User: The target is a CBS domain-containing protein from Gammaproteobacteria: MKQFSLYDADRVDQLVRPAYFEQLSGDSSAMVVFTDFRVYEPLVIDGTTTAIETENMMKRSHVRLKLVIDSQGSFQGVIALDDLSNSEVIKKVAEGYNREELQVADMMRKRQDLKVFDFHELETMTVSDVLEVLRQYGHQHCLVVEREHHQIRGVISASDIARKLKMDISIQRPPKFAELYLSSLHR

The starting design is a 68-residue minibinder: SDDDEIKRIIREMIRFLESMLRRYERKLRKILNKNDYDASLDDIIEMLKLISYIDFLEDAIEFLAIFL

Structure prediction before any mutation:
């Protein structure tokens, strides 16, 4: 029988952090900004959840997109924070809906209306390519599917790209080396 | 001397690059101060361009300073 031990942590004071392979640029592979659902659990919500509750939940948790599922767990569409805006709610109320009874399923972008990236094509794209496609599409999020397997593989979002860029600036780029250098030249 | 004149020209070039660098840094800082909710796709694309310009200017200044 194998025996294993625990050891004292008294001299262990350094945290290891993820290795960053390269600084993020427009020429970087799109795969570096891809959220892979094989690695990260997709954020889901039941389509019967009220729009008001959903908006509050997403704002408090800083979540901008959820995948809408039915009671069977089947994918029905996507709900973005922008889809829950006051202007979108007002449109539904004008159609005769009760504001407090609006559900995610009433507000969502339905599966049949979505455009998606192909996973294998994404493997050949850059971050700049993705941003241009998102701009032309007119949305800040887009699903990535593996079409031959009918599987939703993940998502690309503008807010995730922005967050990764801010992290890259603060962690991977040295603090304003040019500012330090420039100040020495002004003597 | 010729060496002093070359260094004077290099310092002038560096000062010009510094003014461009400061301008780009101010623009980038404005975008970085927006929360992620307010950042547009155009802001993200501009952020990528500004980072590239700042990196280039920093490298150019460092290279020129070798000759001082």
């Amino acid at each position: 029988m194998k025996q294993f031990s625990l050891y004292d942590a008294d001299r262990v004071d350094q945290l290891v952090r993820p290795a960053y392979f390269e600084q993020l640029s427009g020429d970087s592979s799109a795969m570096v900004v891809f959220t892979d659902f094989r690695v990260y659990e997709p954020l889901v919500i039941d389509g019967t959840t009220t729009a008001i509750e959903t908006e509050n939940m997403m704002k408090r948790s800083h979540v901008r997109l959820k995948l809408v599922i039915d009671s069977q767990g089947s994918f029905q569409g996507v709900i973005a924070l922008d889809d829950l805006s006051n202007s979108e709610v007002i449109k539904k109320v004008a159609e005769g809906y009760n504001r407090e009874e609006l559900q995610v399923a009433d507000m969502m972008r339905k599966r049949q209306d979505l455009k998606v990236f192909d996973f294998h094509e994404l493997e050949t794209m850059t971050v700049s390519d993705v941003l241009e496609v998102l701009r032309q599409y007119g949305h800040q999020h887009c699903l990535v599917v593996e079409r031959e397997h009918h599987q939703i593989r993940g998502v690309i979002s503008a807010s995730d790209i922005a967050r990764k860029l801010k992290m890259d600036i603060s962690i991977q780029r040295p603090p304003k080396f040019a500012e330090l250098y420039l100040s020495s030249l002004h003597r | 001397s010729d060496d002093d004149e070359i260094k004077r020209i290099i310092r002038e070039m560096i000062r010009f690059l510094e003014s461009m660098l400061r301008r780009y840094e101010r623009k980038l800082r404005k975008i970085l101060n927006k929360n992620d909710y307010d950042a547009s796709l155009d802001d993200i694309i501009e952020m990528l361009k500004l980072i590239s310009y700042i990196d280039f200017l920093e490298d150019a200044i460092e290279f020129l300073a070798i000759f001082l």

Where does it sit?

Advisor: Its second helix lies along target L131, A158, A162 and L165, with R135, K166 and R173 nearby. Its first helix and connecting loop also touch the target. All structures and outcomes here are computed, not measured.

User: Is the binder variant L32I+L41N+M47I+I61N a gain or a loss for binding?

Advisor: Seemingly a large loss, with no reliable complex predicted. In the starting design, L41 on the second helix rests against target L134, R135 and A158. A polar amide probably suits that greasy patch poorly, though the other swaps also alter contacting residues.

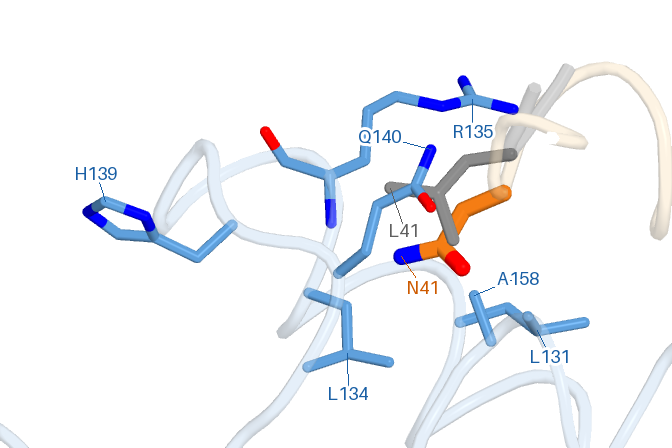
L41N overlaid on the starting pose near target L134, R135 and A158, with the old side chain gray, the new orange and target residues blue. Only one of the repeated predictions is pictured each time, with dashes for its possible hydrogen bonds; only those that persist from model to model count as bonds in the text.

User: Is L41I+I51L harmful or helpful?

Advisor: Helpful, the prediction suggests, making this the current lead. Both second-helix residues keep their partners, while I41 adds target L131 and L51 adds target L165. Reshaping these hydrophobic side chains may improve the fit. Binder E58 also gains a salt bridge to target R173.

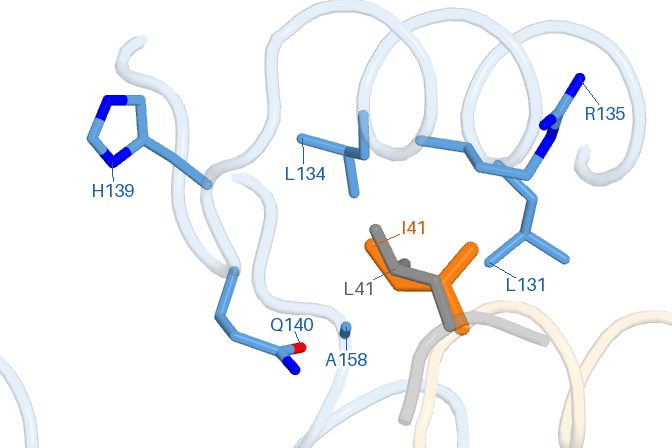
L41I beside target L131, L134, R135 and A158.

User: Gain, loss or no change from N35D+I41Q?

Advisor: A large predicted loss, with no dependable pose. Loop residue N35 only grazes target K166, whereas I41 is well packed, so placing another amide at 41 is the likelier cause.

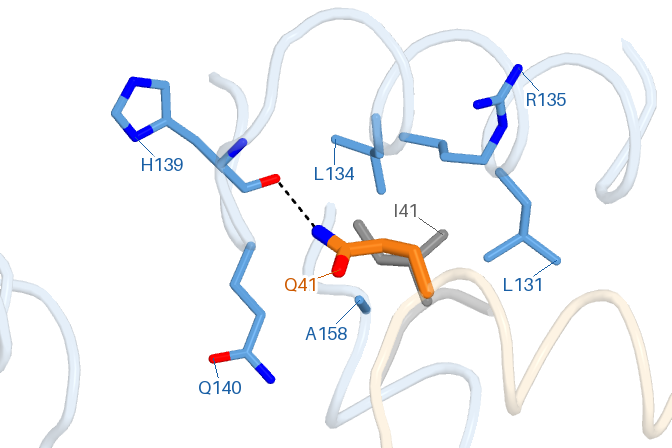
I41Q among target L131, L134, R135 and A158.

User: Does L32D+A39L bring a gain or a loss?

Advisor: Seemingly a gain in predicted binding, and it becomes the current lead. At 32, on the first helix, packing against target K166 and I169 gives way to a backbone hydrogen bond with K166, whose charge may suit aspartate. Loop residue L39 brushes that lysine too. Binder E18 and L21 gain contacts with the target's tail, so the credit is unclear.

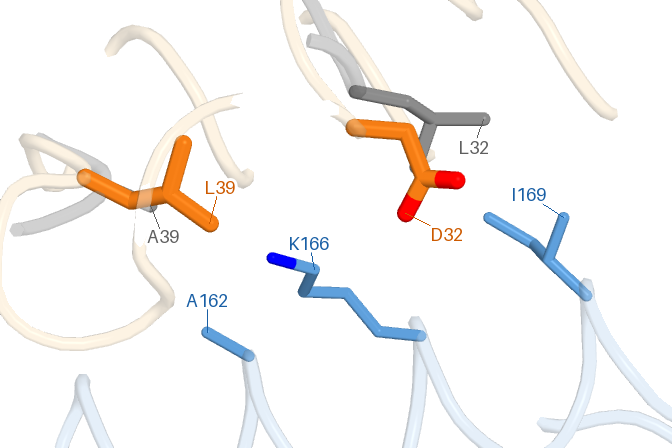
L32D and A39L near target A162, K166 and I169.

User: Is R15E+E18R harmful or helpful?

Advisor: Neither, apparently, in the model, so the lead stands. On the first helix, position 15 makes no lasting contact either way. R18 loses the glutamate's packing on target L182 and H186 and its hydrogen bond to H186, suggesting those contacts matter little.

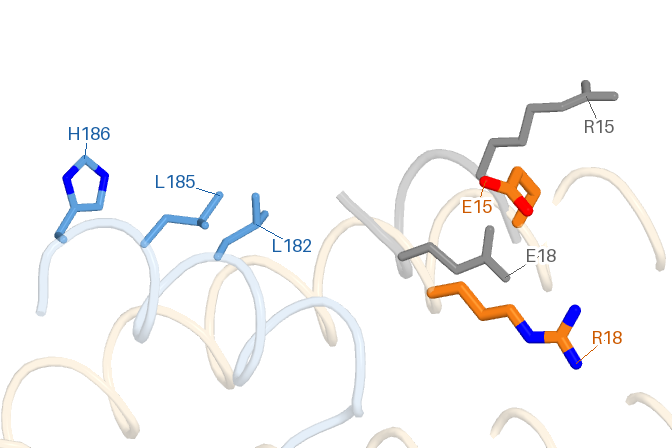
E18R and R15E with target L182, L185 and H186.

User: Gain, loss or no change from I14L+Y37L?

Advisor: Essentially no predicted change, and neither swap is kept. Position 14 stays out of contact. In the loop, L37 loses tyrosine's packing and hydrogen bond with target H62 but still leans on target R64, so the ring seems dispensable.

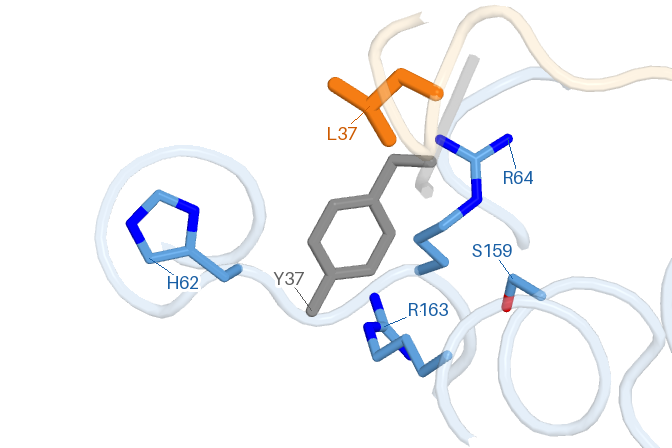
Y37L beside target H62 and R64.

User: Would you call R29M+K34E+Y37D+I44L a gain or a loss?

Advisor: Seemingly a loss in modelled binding. M29, on the first helix, loses touch with target P175, while E34 keeps its backbone hydrogen bond to target K166. D37 leaves target H62 but forms a salt bridge with R64. On the second helix, L44 retains target L131, A158 and A162 and adds I161. These mixed changes single out no cause.

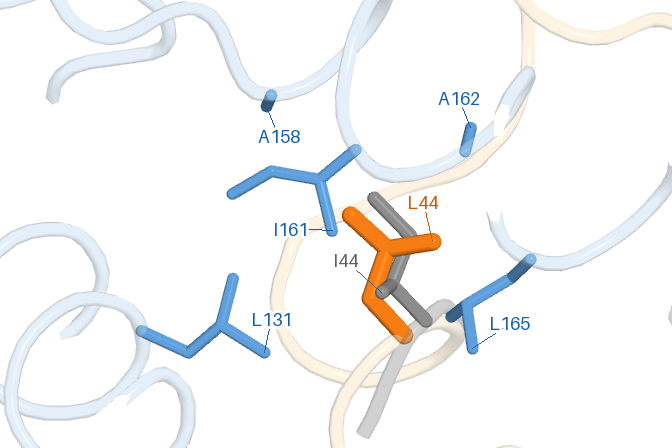
I44L among target L131, A158, I161 and A162.

User: Is I6R+D36A+I45M+S52D harmful or helpful?

Advisor: Helpful, according to the prediction, and all four enter the current lead. Loop residue 36 trades a salt bridge with target R163 for packing on A162 and R163. On the second helix, M45 keeps target L131 and reaches R135, while D52 grazes target S25. R6 makes no steady contact. Binder D32 now forms a salt bridge with target K166, and L39 settles against target A162. A snugger fit may explain the gain, though no swap is isolated.

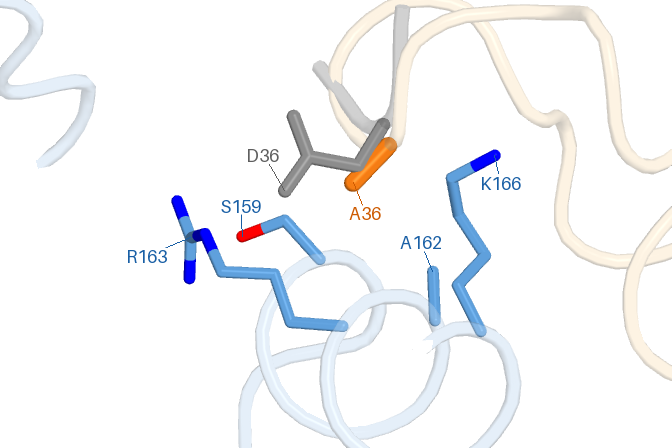
D36A beside target A162, R163 and K166.

User: Gain, loss or no change from R29K+I41E?

Advisor: A large predicted loss, leaving no credible pose. In the lead, R29 hydrogen-bonds to the backbone of target R173, and I41 nestles against target L131, L134 and A158. Burying a charge there is probably costly, even with target R135 close by.

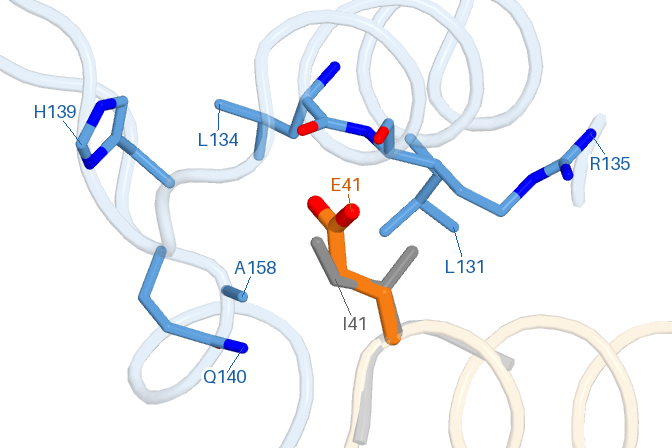
I41E overlaid on the lead's pose near target L131, L134, R135 and A158.

User: Is E25K+A36M+Y37E+I41E a gain or a loss?

Advisor: Seemingly a large loss; the model finds no convincing complex. Binder E25 only skims target K176, but A36 and Y37 both pack on the target, so changing them may contribute. Glutamate at 41, shared with the previous round, is the main suspect.

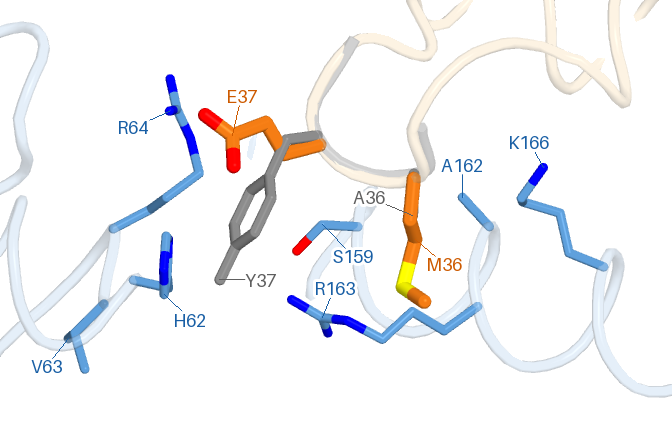
A36M and Y37E overlaid on the lead's pose near target H62, R64, A162 and R163.

User: Is L39F+I44Y harmful or helpful?

Advisor: Very harmful, apparently, with no trustworthy pose predicted. In the lead, L39 lies against target A162 and K166, and I44 against target L131, A158 and A162. Two aromatic rings may be too bulky where the helix and loop approach so closely.

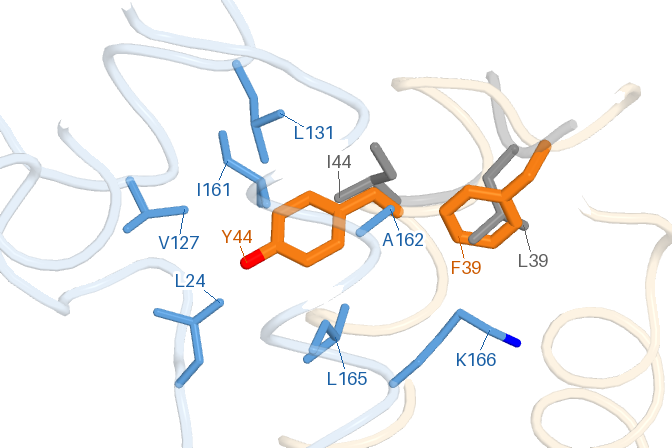
I44Y and L39F overlaid on the lead's pose near target L131, A162 and K166.

User: Gain, loss or no change from M45V+L48T?

Advisor: A predicted loss. V45 keeps target L131 but loses R135. Further along the second helix, T48 keeps target L165 but loses S25. Binder L39 also loses its packing. The shorter side chains probably leave the interface underfilled.

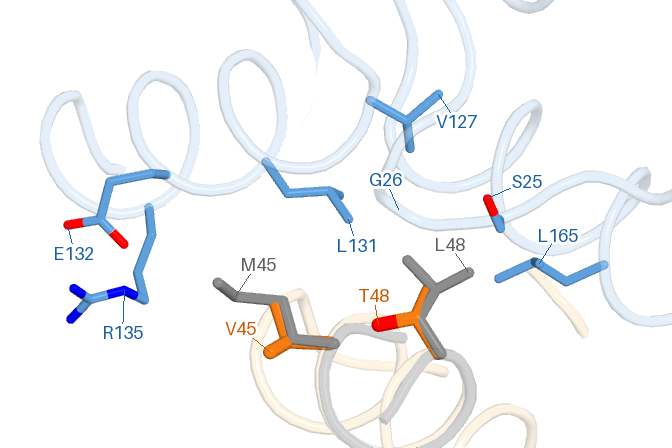
L48T and M45V near target S25, L131, R135 and L165.

User: Does D32E+L48N+D55M+E58D come out as a gain or a loss?

Advisor: Seemingly a large loss, with no reliable placement predicted. N48 puts a polar group where leucine meets target L165. M55 cannot keep the salt bridge to target R173, and the acids at 32 and 58, paired with target K166 and R173, change length. Any of these could contribute.

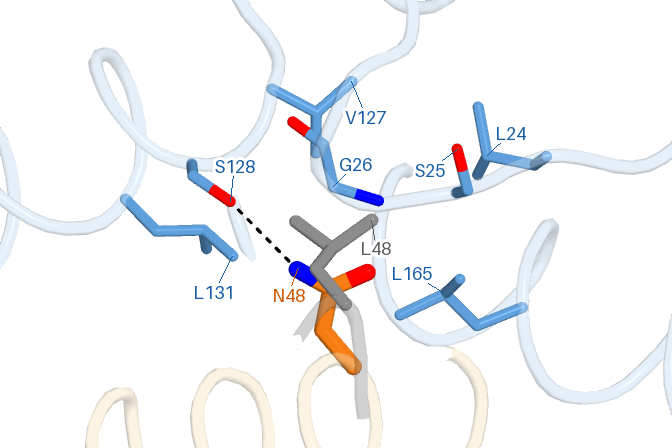
L48N beside target S25, G26 and L165.

User: Is L48A+D55S harmful or helpful?

Advisor: Harmful, the model suggests. A48 gains a backbone hydrogen bond with target G26 but gives up packing on S25 and L165. S55 merely brushes target R173, without aspartate's salt bridge. New contacts elsewhere apparently do not compensate.

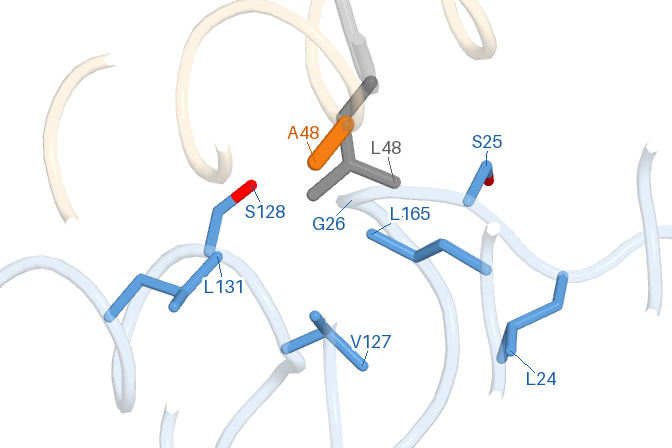
L48A beside target S25, G26 and L165.

User: Gain, loss or no change from N33Q+A36D+D42Q+M47E?

Advisor: A predicted loss. Position 33 grazes target K166 either way, and D36 regains its salt bridge with target R163. On the second helix, however, Q42 loses the salt bridge to target R135, and E47 puts a charge against target L165. Those two are plausible causes.

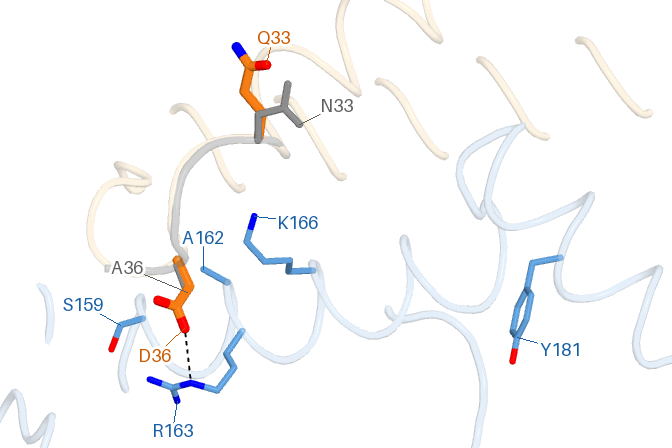
A36D and N33Q near target A162, R163 and K166.

User: Which design is best overall?

Advisor: The lead from round eight, carrying I6R+L32D+D36A+A39L+L41I+I45M+I51L+S52D. It is predicted to bind far better than the start, with a confidently modelled interface.

Its sequence is: SDDDERKRIIREMIRFLESMLRRYERKLRKIDNKNAYDLSIDDIMEMLKLLDYIDFLEDAIEFLAIFL

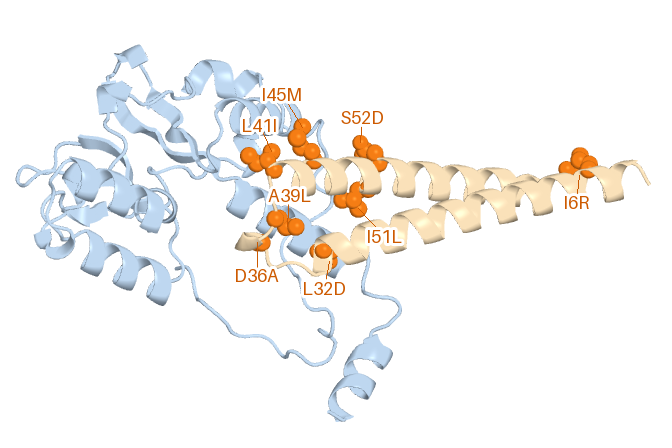
The final complex, with the target pale blue, the binder pale orange and side chains that differ from the start as orange spheres.

User: What does this target want from a binder?

Advisor: The predictions favor an aliphatic stripe along the binder's second helix. I41, I44 and M45 cover the patch around target L131 and A158, while M47, L48 and L51 surround target L165. In the loop, A36 and L39 fit against target A162.

Around that core, they favor acids facing the target's basic residues: D32 with K166, D42 with R135, and D55 and E58 with R173. Binder positions 14, 15 and 18 seem tolerant, and 37 accepts leucine.

Since swaps always come in groups, individual effects remain inferences. The clearest thing to avoid is a polar or charged residue at 41. The predictions also disfavor small or polar residues at 48, paired aromatics at 39 and 44, and variants that remove the acid at 42 or 55.